Mutating a minibinder against an arsenate reductase from Methanomicrobiales

Target sequence: MKQKVLFIGTNNAARTQMAEGYLRARYGDRYEACSAGIAPTALDPLAARMMGEIGVDISKQRAKDLALFDGKEMDYVVVLCAGGVCPMFPWAKETIHVDFPDPGRATGTPDKVMAAYRRSRDAVTAWLDGRFGVK

Starting binder: QKKIKRRYLPYILFMYRVVKKMLEKLGPDDQKELLEIFEEFLERAKNITSRDEFVEAYLEFFRRLQEIEERR

Computed backbone of the complex, before any changes:
């Protein structure tokens, strides 16, 4: 039976979407991945592009409101606390707080922005491999 | 007339359920503080006219809950 994992952030645009997509693509036999935000916007197209570089298609994923998950029990809730604000979700068997760089704040040349997105992707995917990839 | 806009009611209901769940885990002084934070949010929300204002208040609400949770 798959364990349920909810990734929570503010906008549900980049980091949480990459996490949802990666967990689903690589470990979907063991985990049911979803994501949400307390102030959802839209899937960040650069995040989708960066996941495409590693063979993970997240283009059909959508930003979702955390309120849609009201009362839904989760085995794991992974909360992204960038900037010190951690959304609360009390229907979790285990809550994990993790801080990944926010690529949406990157400025500068296109190359510098892309590098920030890759760093964020690599941090997210490496963390997921270590946390959920171990048998 | 100062009323919370209907579009925010699903968020208010969610927040209420978060508060109820947290109260189960808190001692009396923290319970009182949590209820005060929620009451203050509700009063603020009656005057909110834009989504940006609501999001700001909503994030501040969670920031204050986090402070309680961290000292538990």
């Amino acid at each position: 039976m798959k364990q349920k994992v909810l990734f929570i952030g503010t906008n549900n645009a980049a980091r949480t979407q990459m996490a949802e997509g990666y967990l689903r693509a690589r470990y979907g036999d063991r985990y049911e991945a979803c994501s949400a935000g307390i102030a959802p916007t839209a899937l960040d197209p650069l995040a989708a592009r960066m996941m495409g570089e590693i063979g993970v298609d997240i283009s059909k994923q959508r930003a979702k409101d955390l309120a849609l998950f009201d009362g839904k029990e989760m085995d794991y809730v992974v909360v992204l606390c960038a900037g010190g604000v951690c959304p609360m979700f009390p229907w979790a068997k285990e809550t994990i707080h993790v801080d990944f760089p926010d690529p949406g704040r990157a400025t500068g040349t296109p190359d510098k922005v892309m590098a920030a997105y890759r760093r964020s992707r690599d941090a997210v995917t490496a963390w997921l491999d270590g946390r959920f990839g171990v048998k | 007339q100062k009323k919370i806009k209907r579009r925010y009611l699903p968020y208010i209901l969610f927040m209420y359920r978060v508060v109820k769940k947290m109260l189960e885990k808190l001692g009396p002084d923290d319970q009182k503080e949590l209820l005060e934070i929620f009451e203050e949010f509700l009063e603020r929300a009656k005057n909110i006219t834009s989504r940006d204002e609501f999001v700001e208040a909503y994030l501040e609400f969670f920031r204050r809950l986090q402070e309680i949770e961290e000292r538990r």

All structures and binding effects described here are predicted by computer, and none is measured.

1. The first trial is Tyr11Met, in the binder's first helix, where the tyrosine rests against the target's Asp65 and hydrogen-bonds to it. Predicted binding by the variant surpasses that of the starting binder, and it becomes the working design. Met11 lies against the target's Ile38 and Leu66 instead, suggesting that a flexible, nonpolar side chain finds a better seat there. The binder's third helix also gains contacts: Arg51 hydrogen-bonds to the target's Asn11, Val55 meets Thr10, and Tyr58 meets Pro87.

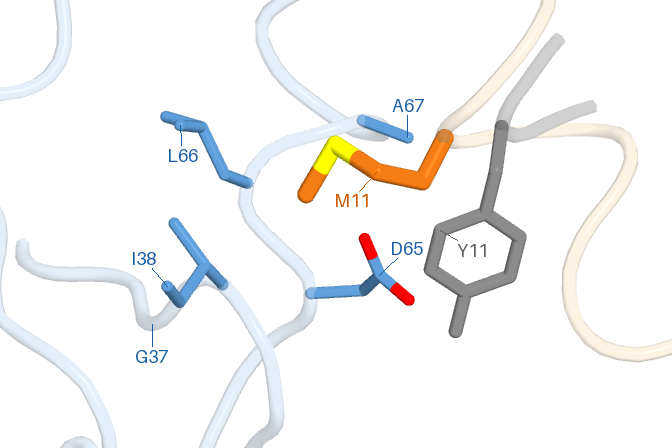
Tyr11Met near the target's Ile38, Asp65 and Leu66, with the old side chain in gray, the new one in orange and target residues in blue. The close-ups each come from a single predicted structure, whose polar contacts are dashed; the text counts only contacts that most of the models share.

2. Arg51His changes a third-helix residue that hydrogen-bonds to the target's Asn11 and the backbone of Ala39, while lying against Ala39 and Thr41. The histidine form is predicted to grip less tightly and is set aside. His51 keeps only a touch on Ala39, and the binder's Leu59 loses the target's Ile38. Histidine is probably too short to make arginine's hydrogen bonds.

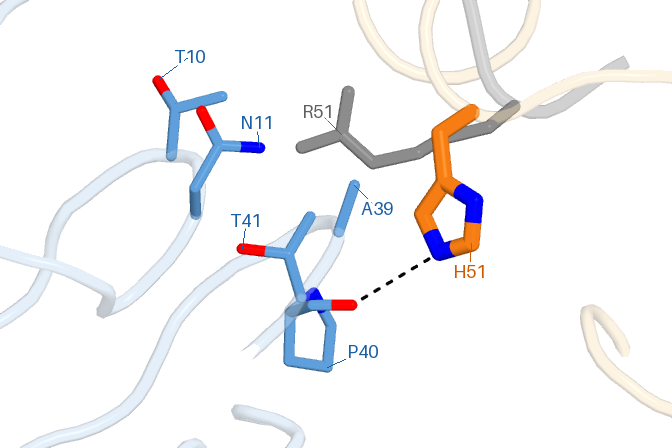
Arg51His beside the target's Asn11, Ala39 and Thr41.

3. Phe14Trp enlarges a first-helix ring that nestles among the target's Leu66, Ala67, Asp70, Phe89 and Trp91. Computed affinity falls relative to the working design, so phenylalanine stays. Trp14 keeps most of these neighbors but loses Ala67, and the binder's Arg17 comes away from Trp91. The indole seems too bulky to sit as the smaller ring does.

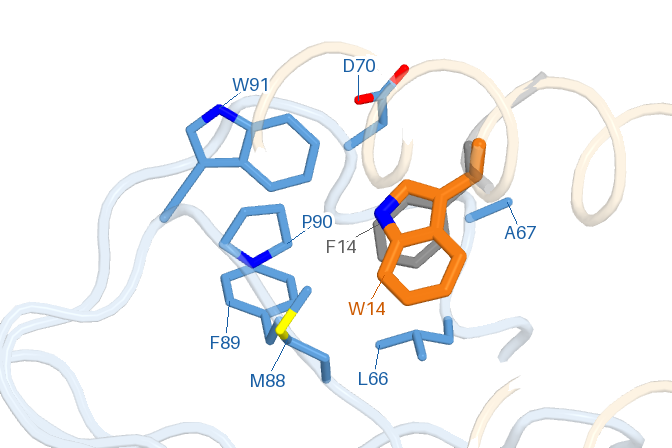
Phe14Trp among the target's Leu66, Ala67, Asp70, Phe89 and Trp91.

4. Phe14Gln puts a polar amide into that same largely hydrophobic site. With it installed, the design is expected to be an inferior binder, and the mutation is dropped. Gln14 touches only the target's Leu66, hydrogen-bonding to its backbone, while the binder's Leu59 picks up Pro87. These gains apparently cannot pay for the lost packing, notably with Phe89 and Trp91.

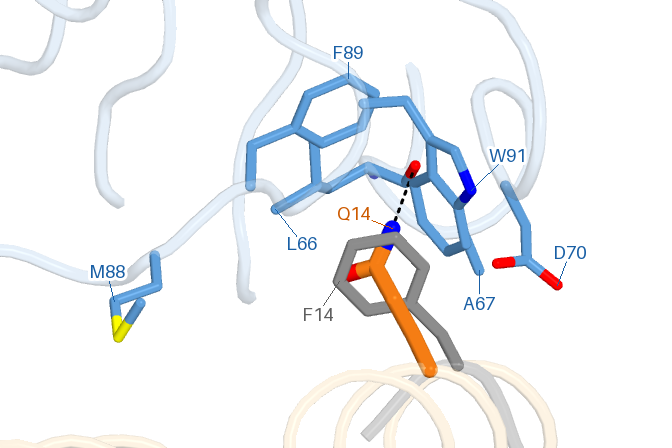
Phe14Gln with the target's Leu66, Phe89 and Trp91.

5. Arg17Gln, a turn further along the first helix, replaces an arginine that forms a salt bridge with the target's Asp70 and leans on Trp91. Binding is likely to be comparable, and the working design is unchanged. Gln17 keeps Trp91 and lets go of Asp70. The salt bridge therefore seems to add little, as is common when water competes for both charges.

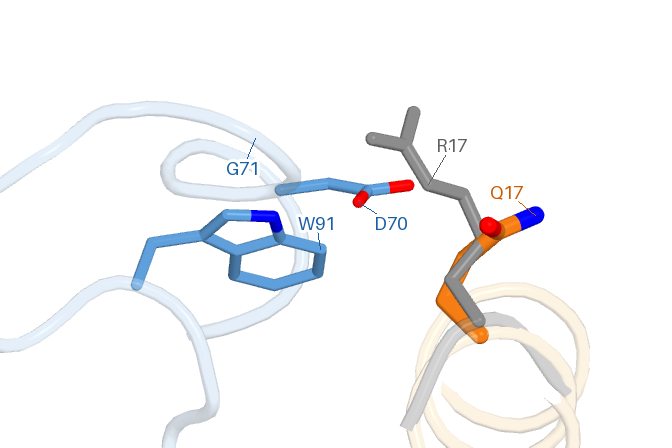
Arg17Gln next to the target's Asp70 and Trp91.

6. Arg51Ile swaps the binder's link to the target's Asn11, Ala39 and Thr41 for a branched hydrocarbon. Predicted binding trails the working design by a wide margin, and arginine stays. The complex cannot be modelled with confidence, so there are no new contacts to interpret. Isoleucine has no side-chain hydrogen-bond donor, which is a plausible cause.

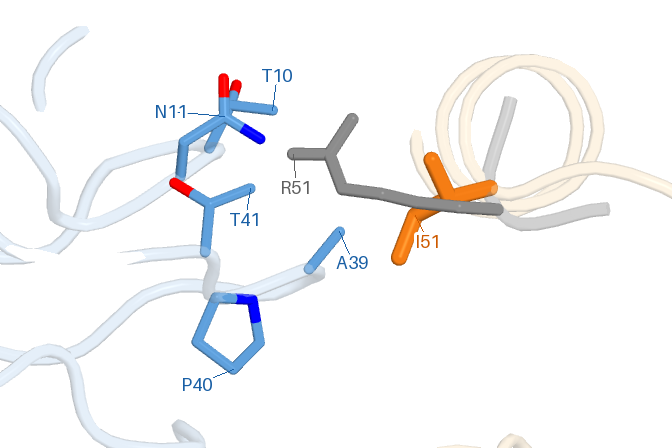
Arg51Ile with the target's Asn11, Ala39 and Thr41.

7. Arg63Met removes the charge from a third-helix residue that touches the target's Val85. The methionine form is predicted to hold on about as tightly, and it is not adopted. Met63 makes the same contact, so the aliphatic part of the side chain is probably all that Val85 uses.

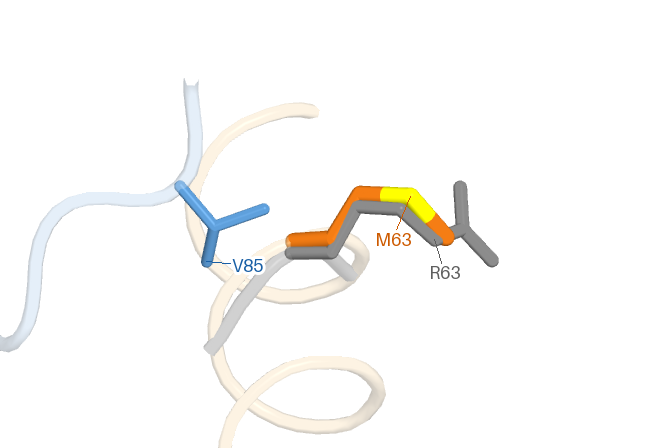
Arg63Met beside the target's Val85.

8. Phe62Gln replaces a third-helix ring that lies on the target's Pro87 and Met88. Computed affinity improves greatly, and the mutation joins Met11 in the working design. Gln62 stays against Pro87 and hydrogen-bonds to the backbone of Met88. Despite its nonpolar side chains, this loop offers main-chain polar groups, which an amide can satisfy and a phenyl ring cannot. That is the likely source of the gain.

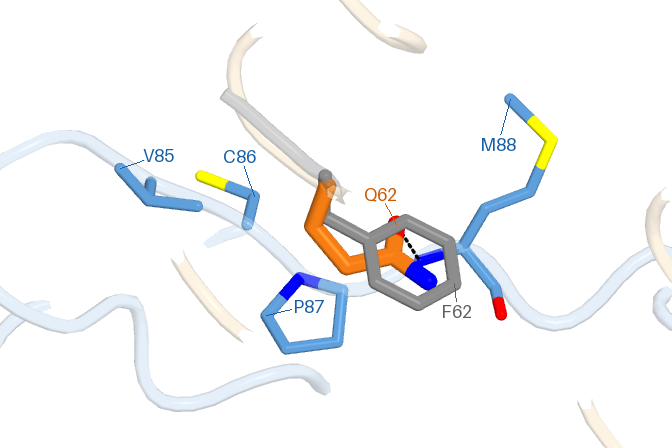
Phe62Gln against the target's Pro87 and Met88.

9. Tyr58Thr shortens a third-helix side chain that spans the target's Ile38 and Pro87. The result is expected to be a weaker binder, so tyrosine is kept. Thr58 reaches Ile38 alone. The binder's Phe54 gains the target's Ala39, but Met11 loses contacts it had by now made with Asp65 and Ala67. Bridging the two loops probably takes a large side chain.

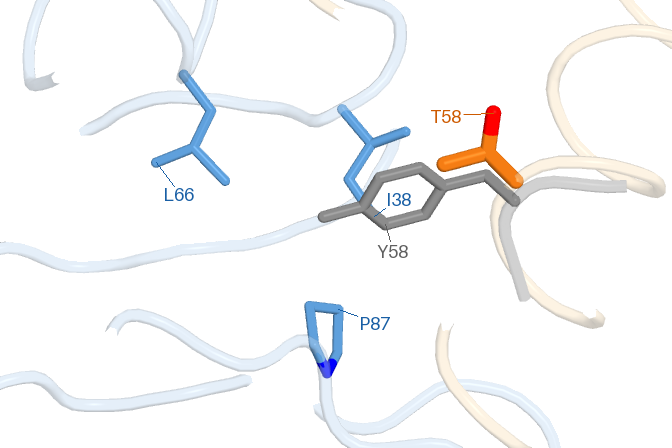
Tyr58Thr with the target's Ile38 and Pro87.

10. Gln62Arg lengthens and charges the residue that touches the target's Pro87 and bonds to the Met88 backbone. Binding is likely to be similar, and glutamine remains. Arg62 lies along Val85, Cys86 and Met88 and hydrogen-bonds to the Cys86 backbone. The binder's Tyr58 and Gln66 gain backbone bonds to the target's Met88 and Gly84, respectively, and Val18 meets Met88. Against that, Leu65 leaves Met88, and Met11 loses Asp65 and Ala67. Either polar residue seems to serve, provided it reaches the loop's main chain.

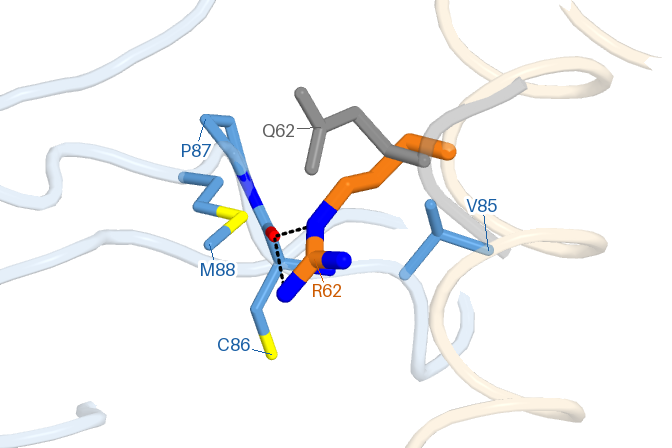
Gln62Arg along the target's Val85, Cys86, Pro87 and Met88.

11. Gln66Met, late in the third helix, replaces a side chain that hydrogen-bonds to the backbone of the target's Cys86. Modelled binding resembles that of the working design, which stays as it is. Met66 rests on Val85 and Cys86, and this packing may offset the missing bond.

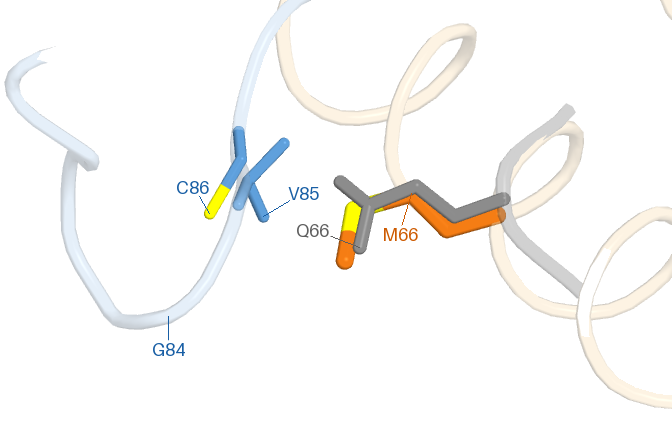
Gln66Met beside the target's Val85 and Cys86.

12. Arg51Ala cuts the side chain that engages the target's Asn11, Ala39 and Thr41 back to a methyl group. This form is predicted to grip far less tightly and is discarded. Ala51 makes no persistent contact with the target. Taken with histidine and isoleucine, it suggests that the position depends on arginine's reach and hydrogen bonding.

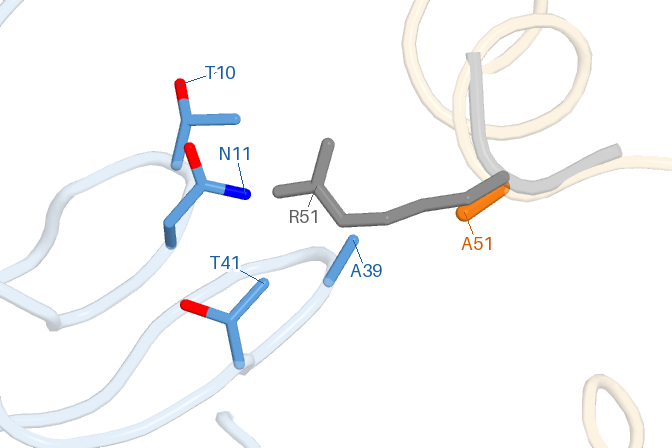
Arg51Ala with the target's Asn11, Ala39 and Thr41.

13. Gln66Arg places a positive charge where glutamine bonds to the target's Cys86 backbone. Computed affinity is diminished, and the mutation is not carried forward. Arg66 makes the same hydrogen bond, so the contacts do not explain the loss. Since methionine is tolerated, the charge or extra length may be responsible.

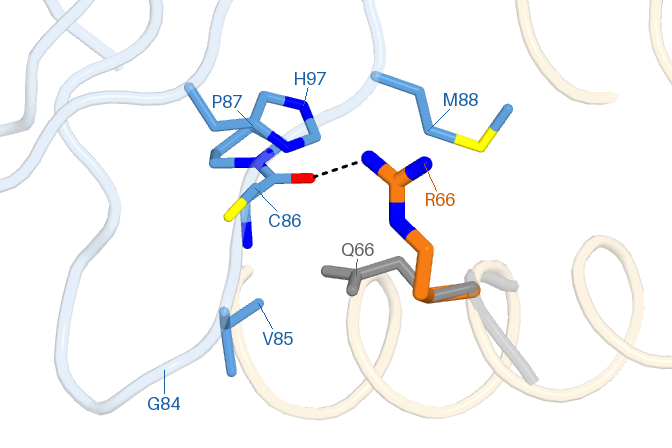
Gln66Arg near the target's Gly84, Val85 and Cys86.

14. Phe14Thr puts a small, branched residue in place of the ring held by the target's Leu66, Ala67, Asp70, Phe89 and Trp91. It is expected to make a much poorer binder, and phenylalanine stays. Thr14 touches only Asp70. The binder's Met11 also loses the target's Asp65, and Glu69 loses Met88. Leaving the hydrophobic site unfilled probably loosens the surrounding interface.

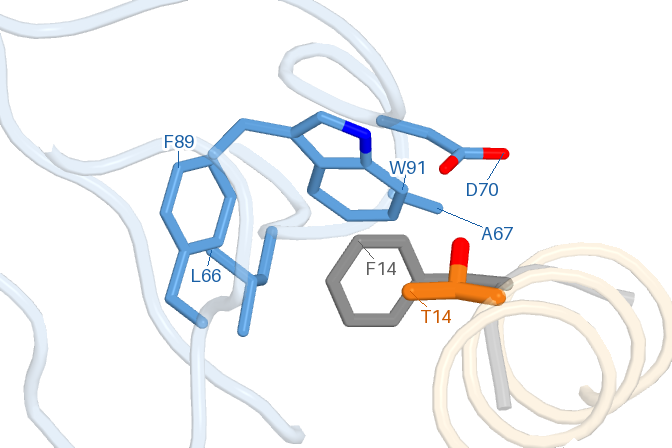
Phe14Thr facing the target's Leu66, Asp70, Phe89 and Trp91.

15. Phe14Tyr adds a hydroxyl to the ring in that same site. Binding is likely to be comparable, so the working design keeps phenylalanine. Tyr14 preserves all the ring's contacts and adds a hydrogen bond to the backbone of the target's Met88. The ring appears to do the work, with the new bond perhaps only repaying the cost of taking the hydroxyl out of water.

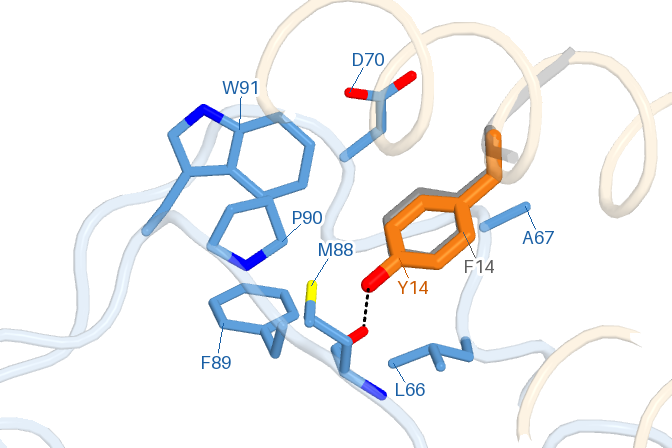
Phe14Tyr among the target's Leu66, Ala67, Asp70, Met88, Phe89 and Trp91.

16. Phe14Asn exchanges the ring that lies between the target's Leu66, Phe89 and Trp91 for a short amide. Predicted binding falls far behind the working design, and the mutation is dropped. The binder docks differently, with Asn14 touching the target's Ile38 and Met88 and bonding to the Met88 backbone. The shift suggests that the ring helps set the binder's position.

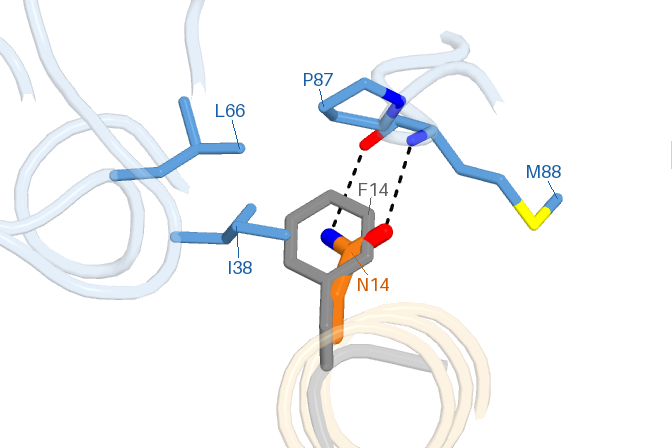
Phe14Asn with the target's Ile38, Leu66, Pro87 and Met88, the old binder laid onto the new pose.

17. Leu59Phe enlarges a third-helix residue that sits against the target's Ile38, Ala82 and Val85. The phenylalanine form is predicted to grip more tightly and becomes the working design. Phe59 keeps those partners and extends to Pro87, probably covering this nonpolar patch more fully. The binder's Gln62 moves its hydrogen bond from the target's Met88 backbone to that of Cys86 and gains Val85. Val18 meets Met88, while Met11 gives up Asp65 and Ala67.

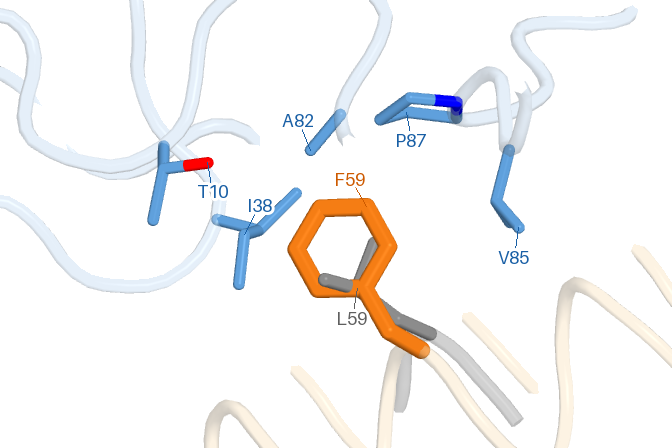
Leu59Phe against the target's Ile38, Ala82, Val85 and Pro87.

18. Pro10Arg changes a first-helix residue that only grazes the target's Ala67. Computed affinity is essentially retained, and proline stays. Arg10 is just as marginal a contact, so this position seems to matter little to the interface. The binder's Gln62 loses its packing with the target's Val85 and Cys86, at no evident cost.

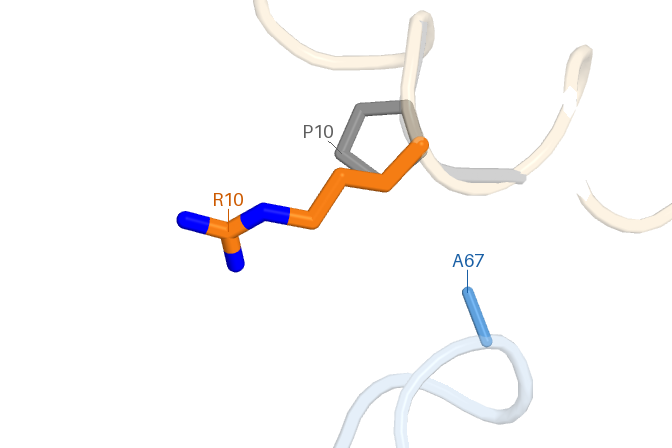
Pro10Arg near the target's Ala67.

The best design overall carries Tyr11Met, Phe62Gln and Leu59Phe. Its interface is modelled with confidence, and it is predicted to bind far better than the starting binder.

Final sequence: QKKIKRRYLPMILFMYRVVKKMLEKLGPDDQKELLEIFEEFLERAKNITSRDEFVEAYFEFQRRLQEIEERR

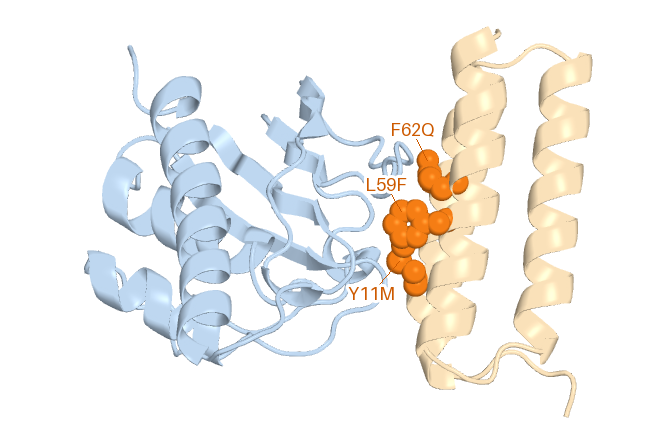
The whole final complex, with the target in pale blue, the binder in pale orange and the side chains that differ from the start as orange spheres.

For this target, the predictions favor two anchors on the binder. One is phenylalanine or tyrosine at position 14, set among the target's Leu66, Phe89 and Trp91. The other is arginine at 51, hydrogen-bonded to the target's Asn11 and Ala39 backbone. Around the target's Ile38 they favor nonpolar packing, with methionine at binder position 11 and aromatic rings at 58 and 59 that also reach Pro87. Position 62 is best given a long polar side chain, glutamine or arginine, that can bond to the main chain of the target's Cys86 to Met88 loop.

Binder positions 10, 17 and 63 tolerate the substitutions tried, and 66 accepts glutamine or methionine. The predictions argue against tryptophan or nonaromatic polar residues at 14, shorter replacements for Arg51 or Tyr58, phenylalanine at 62 and arginine at 66.